Nanobody variants against the toxin CcdB

The target is toxin CcdB from Leclercia: MQFCVYRNKGKNKAYPYLLEVQSPLADDYLGAKLVIPLAKSDFFSSKIPERMFPLVVINGQQYRLITADIVAAPNELFGDKVADLRHQSDLIKGAIDFMFYGF

The starting nanobody, numbered sequentially rather than by an antibody scheme, is: QVQLAETGGGLVQPGGARTLSCAASESISRFLLMGWYRQAPGKPRELVAEITRAGVTAYGDSLKGRFTISRDNAANTVNLQMNNLAPEDTALYYCNAFLWRSIKHYDYWGQGTQVTVSS

All structures and effects on binding described here come from prediction and scoring of the complex, not from measurement.

1. What happens with T to D at position 57 in CDR2 and I to M at position 103 in CDR3? The variant scores far below the starting design, which remains the reference. Binder T57 only grazes target A14, while I103 rests against target L30 and G31. The model cannot place the variant reliably, so neither the added charge nor the longer side chain can be singled out.

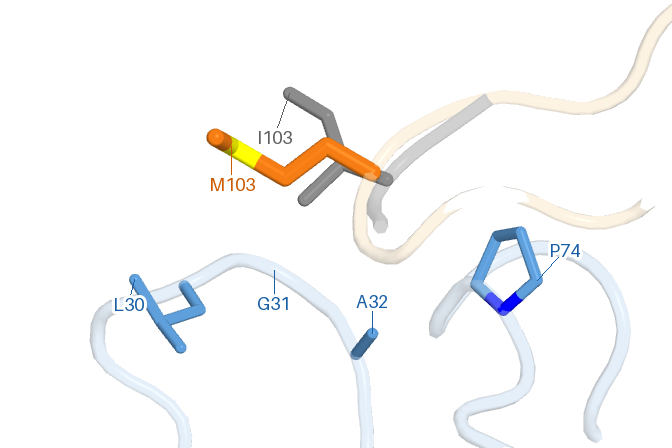
I to M at position 103 is shown by target L30, G31, A32 and P74, with the old side chain gray, the new one orange and target residues blue. In every panel, a dashed line is a polar contact in that particular model; the text goes by what most predictions agree on, which may be fewer bonds.

2. How does L to I at position 32 in CDR1 fare? It is predicted to bind more weakly and is dropped. Binder L32 lies against target D69, but the variant has no dependable placement. Isoleucine is the same size and branches closer to the backbone, so shape may matter here.

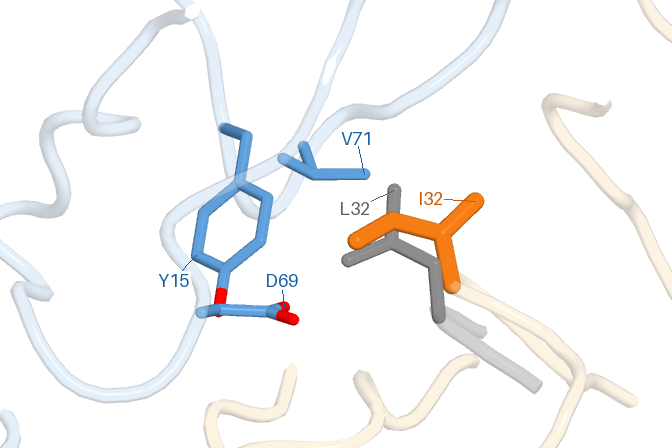
L to I at position 32 appears with target Y15, D69 and V71.

3. What does N to D at position 96 in CDR3 do? The score is about level, and the reference keeps N96. A hydrogen bond to target K11 becomes a salt bridge. The extra attraction may be offset by the cost of drawing a charged group away from water.

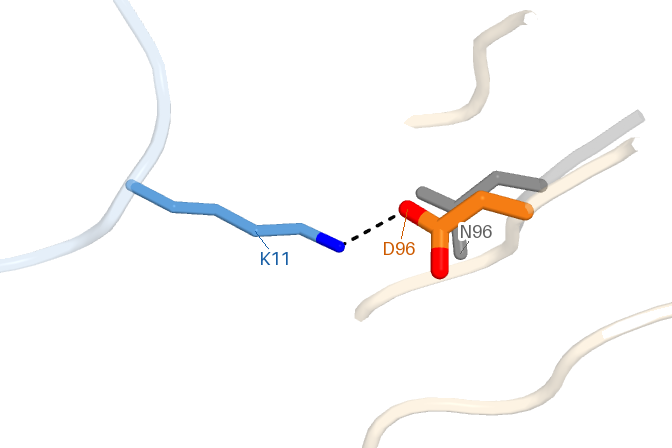
N to D at position 96 is drawn beside target K11.

4. What follows from L to V at position 32 together with E to Q at position 50 in CDR2? This variant is inferior by the score and is set aside. In the reference, binder L32 meets target D69, and E50 lies along target N12 and K13, hydrogen bonding to the backbone of K13 and A14. The variant's position is uncertain. Valine shares isoleucine's early branching and glutamine removes a charge, so either could be responsible.

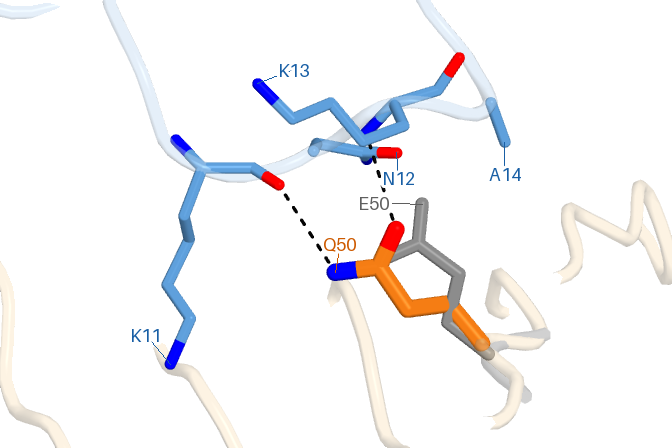
E to Q at position 50 is shown with target K11, N12, K13 and A14.

5. How do T to Y at position 52 and A to K at position 54, both in CDR2, compare with the reference? The pair is expected to make a much weaker binder and is not kept. Binder T52 touches and hydrogen bonds to target Y15, and the backbone of A54 bonds to target D69. No trustworthy complex emerges for the variant, perhaps because one or both larger side chains crowd the site.

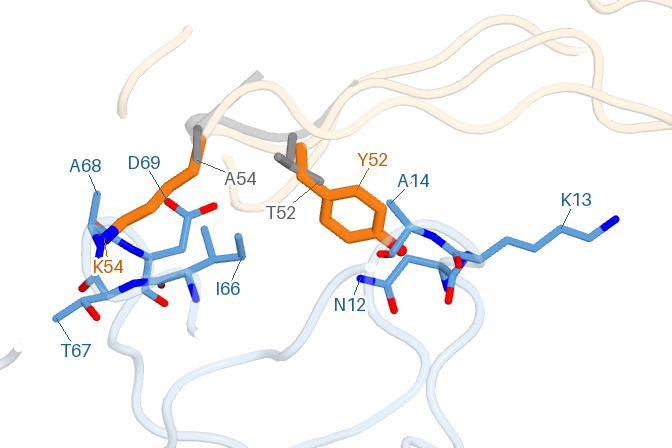
T to Y at position 52 and A to K at position 54 are overlaid on the earlier pose, near target A14, I66 and D69.

6. What is the effect of V to R at position 56 in CDR2? By the model, the variant is far less likely to bind, so V56 stays. This valine nestles among target A14, Y15, A39, F43 and I66, a largely hydrophobic pocket. With arginine the model finds no convincing arrangement, probably because a long, charged side chain is hard to bury there.

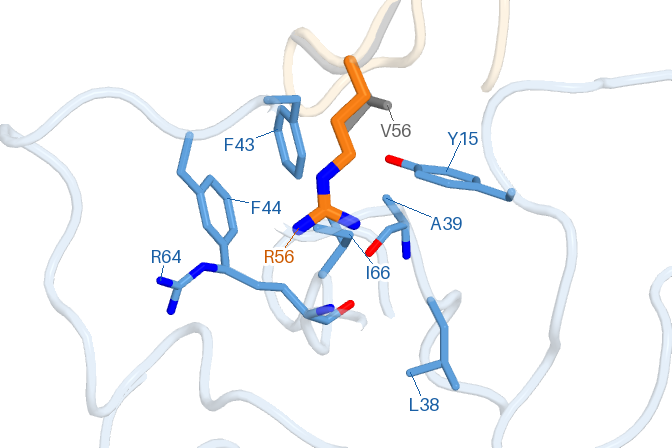
V to R at position 56 is overlaid on the earlier pose, among target Y15, A39, F43 and I66.

7. What comes of A to G at position 58 in CDR2 with S to N at position 102 in CDR3? The variant scores well below the reference and is discarded. Binder A58 sits against target K13 and A14, while S102 just brushes target L30, A32, A72 and P74. Glycine removes a methyl group and loosens the backbone, and asparagine adds bulk, but without a reliable placement their effects cannot be told apart.

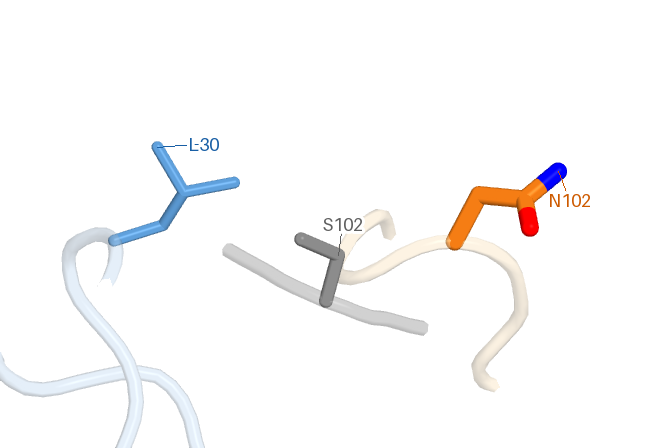
S to N at position 102 is overlaid on the earlier pose, beside target L30.

8. How does F to Y at position 98 in CDR3 turn out? It is predicted to bind much more tightly and becomes the reference. Binder F98 leans on target K11, whereas Y98 spans G10, K11 and N12 and hydrogen bonds to the K11 backbone. Binder Y37, in the framework, gains a hydrogen bond and close contact with K11, and binder D107 also settles against it. The added hydroxyl seems to suit this polar loop while preserving the ring's contact.

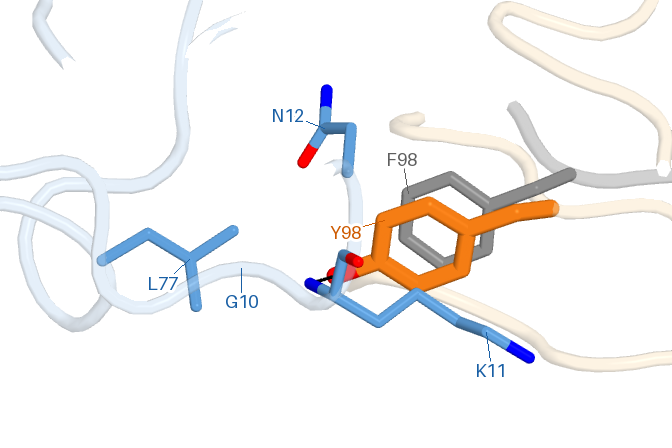
F to Y at position 98 appears with target G10, K11, N12 and L77.

9. What does R to P at position 101 in CDR3 bring? The result is far inferior by the score, and R101 is retained. The arginine has no consistent contact with the target, while proline reaches target A73 and P74. However, binder Y37 loses its hydrogen bond to target K11, and binder A54 and Y98 lose contact with target D69 and N12, respectively. Proline's constrained backbone may reshape the loop and shift the binder.

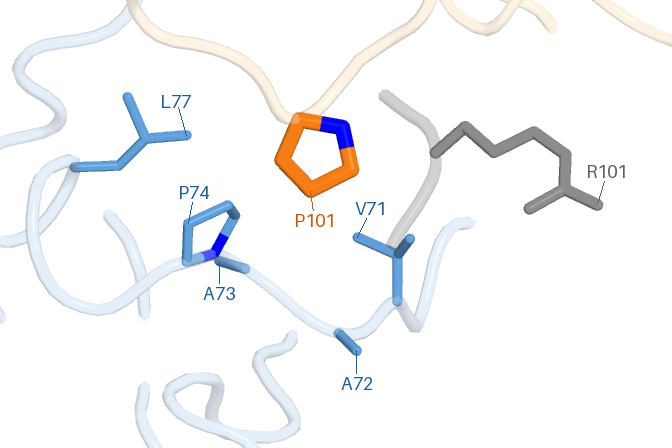
R to P at position 101 is shown by target A73 and P74, with the old binder overlaid on the new pose.

10. Where does R to T at position 53 in CDR2 leave the design? A weaker binder is expected, so the reference stands. The salt bridge to target D69 becomes a hydrogen bond. The backbone of binder A54 gains a bond to D69, while binder Y98 slips away from target N12. Neutral hydrogen bonds apparently do not make up for the charge pair.

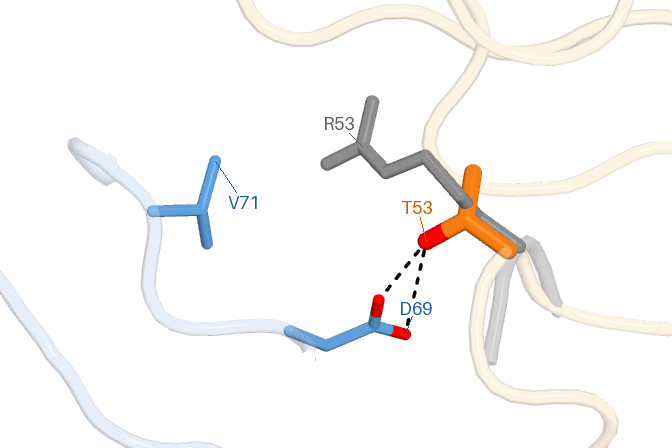
R to T at position 53 is drawn with target D69 and V71.

11. What happens with S to G at position 102 and H to D at position 105, both in CDR3? The variant is predicted to bind far more weakly and is not adopted. Position 102 only skims the target with either residue. Binder H105 hydrogen bonds to target E76 and touches L77, but aspartate keeps only the L77 contact. Binder Y37 also lets go of target K11, and Y98 of target N12. Repulsion from E76 is plausible, though this pair cannot isolate it.

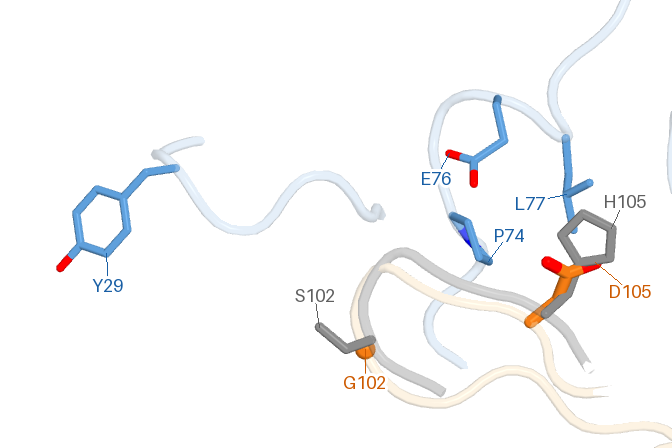
S to G at position 102 and H to D at position 105 appear with target Y29, P74, E76 and L77.

12. And H to D at position 105 on its own? It too scores far below the reference, which is unchanged. Where histidine engages target E76 and L77, aspartate holds no lasting contact. Binder Y37 and N96 lose their hydrogen bonds to target K11, although the A54 backbone gains one to target D69. This substitution is thus enough for a large drop, probably because it puts an acid near another acid.

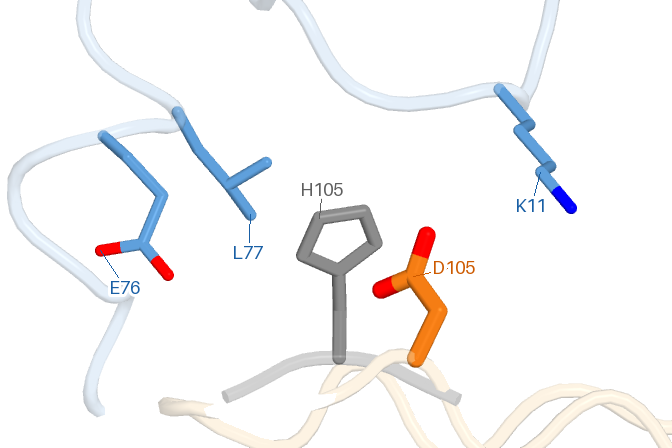
H to D at position 105 is shown with target K11, E76 and L77.

13. How does I to A at position 103 fare? The variant is superior by the score and takes over as the reference, carrying Y98 with it. Both isoleucine and alanine touch target G31, so the contacts do not explain the gain. A smaller side chain may simply fit more easily.

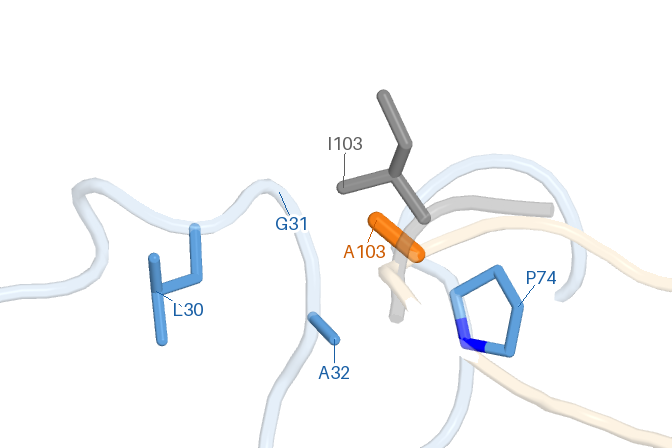
I to A at position 103 is drawn by target L30, G31, A32 and P74.

14. What does R to P at position 101 do now that A103 is present? By the model it is again much less likely to bind, and it is dropped. Arginine still has no regular partner, and proline merely grazes target A72. Binder Y37 parts from target K11 and binder R53 loses close contact with target D69, though the A54 backbone gains a bond to D69. The repeat suggests that position 101 matters through the shape of the loop.

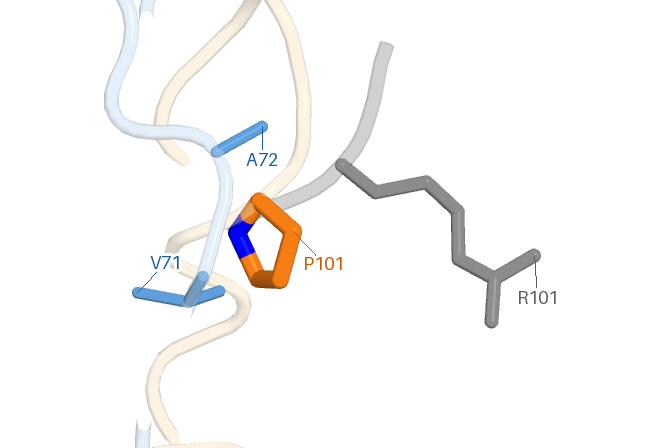
R to P at position 101 appears beside target V71 and A72.

15. What results from L to I at position 33 in CDR1 with A to P at position 58? The variant is predicted to bind more tightly, and both substitutions join the reference. Binder I33 meets target N12 as leucine does, while P58 keeps target K13 and A14 and adds F43. Binder L32 gains contact with target Y15 and D69, and E50 hydrogen bonds to target N12. In exchange, binder Y98 loses its bond to the target K11 backbone, and binder Y37 and R53 fit less closely against K11 and D69, respectively. Proline may add hydrophobic contact and stiffness, but the gain belongs to the pair.

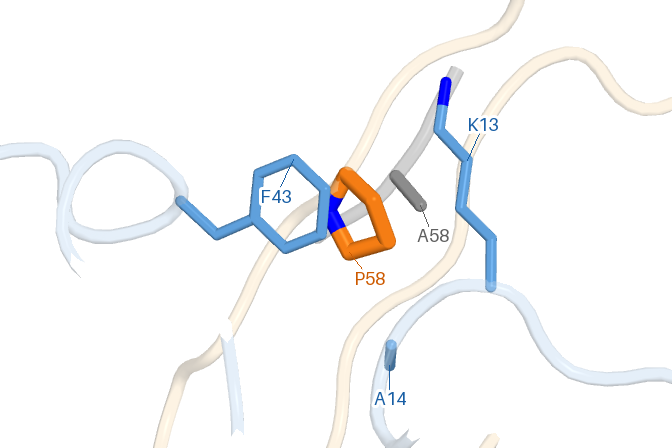
A to P at position 58 is shown with target K13, A14 and F43.

16. How about T to N at position 52 with A to I at position 103? A far weaker binder is expected, and neither is kept. In the reference, binder T52 touches and hydrogen bonds to target Y15, and A103 meets target G31. The variant cannot be positioned with confidence. Because earlier designs with I103 have a defined complex, losing T52 is a suspect, though it is not tested alone.

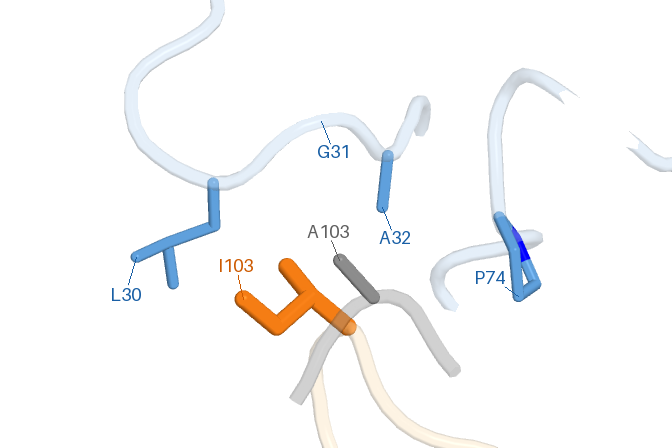
A to I at position 103 is overlaid on the earlier pose, near target L30, G31 and P74.

17. What is the effect of T to N at position 57? The predicted binding is essentially unchanged, and T57 stays. Both residues form a backbone-to-backbone hydrogen bond with target F43, but asparagine lacks threonine's additional bond to that backbone. Binder I33 and Y98 shift toward target K11, while contacts with target N12 and D69 thin out. These changes appear to balance.

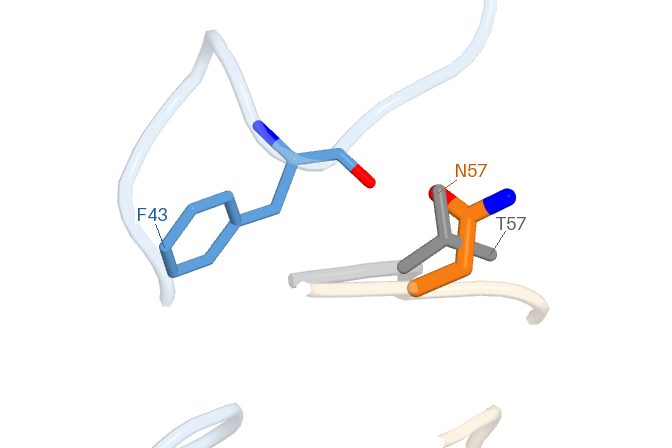
T to N at position 57 is drawn beside target F43.

18. What follows from I to L at position 33 with N to D at position 96? The variant scores about the same as the reference and does not replace it. Binder L33 touches target K11 instead of N12, and D96 again turns a hydrogen bond to K11 into a salt bridge. Binder Y98 regains its bond to the K11 backbone, while E50 loses hold of N12. Since D96 alone is neutral in variant 3, this hints that P58 supplies more of the gain in variant 15 than I33.

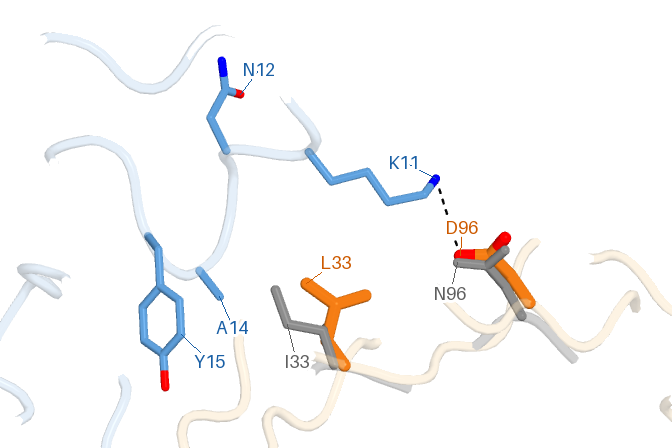
I to L at position 33 and N to D at position 96 appear with target K11, N12, A14 and Y15.

19. How do T to M at position 57 and P to Q at position 58 compare? The pair scores below the reference and is not carried forward. Binder M57 keeps the backbone-to-backbone bond with target F43 and reaches F44, but loses threonine's additional bond. Q58 still meets target K13 and A14 but not F43. Among other shifts, binder L47 leaves target K13. A looser hold on F43 may explain the drop, with either substitution contributing.

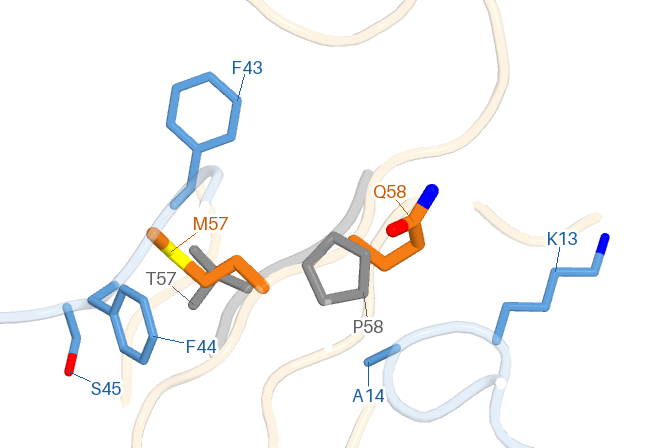
T to M at position 57 and P to Q at position 58 are shown with target K13, A14, F43 and F44.

The best design overall is variant 15, which is predicted to bind far more tightly than the start and has a confidently modelled interface. It carries L to I at position 33, A to P at position 58, F to Y at position 98 and I to A at position 103.

Its sequence is: QVQLAETGGGLVQPGGARTLSCAASESISRFLIMGWYRQAPGKPRELVAEITRAGVTPYGDSLKGRFTISRDNAANTVNLQMNNLAPEDTALYYCNAYLWRSAKHYDYWGQGTQVTVSS

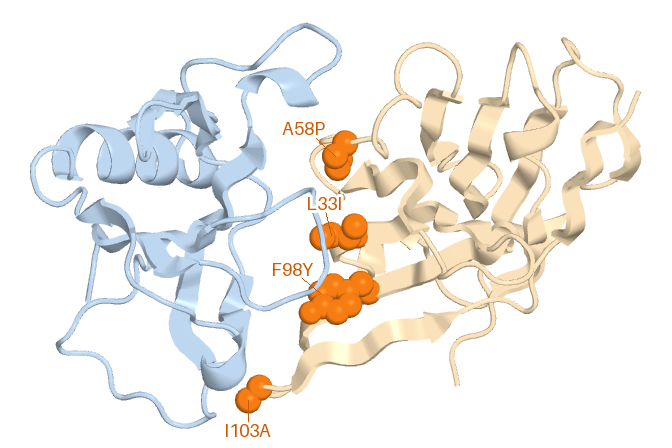
The whole final complex shows the target in pale blue and the binder in pale orange, with side chains that differ from the start as orange spheres.

Around the target loop from K11 to A14, the predictions favor polar and aromatic partners. Binder Y37, N96 and D107 engage K11, Y98 lies against N12, E50 bonds to N12 and the loop backbone, and D61 pairs with K13. Tyrosine at position 98 gives the largest gain, while an acid at position 96 adds nothing.

At the target surface around Y15 and F43, they favor compact binder residues: hydrophobic V56, hydrogen-bonding T52 and P58, the last introduced together with I33. Target D69 is best served by positively charged R53, with L32 alongside. In CDR3, W100 covers target L18, V71, A73, P74 and L77, although it is never varied. Small A103 suits target G31, and H105 suits target E76 and L77.

The predictions argue against arginine at binder position 56, proline at 101, aspartate at 105, threonine at 53 and isoleucine at 32. Replacing E50, T52 or A54 also looks risky, though that evidence comes only from paired substitutions.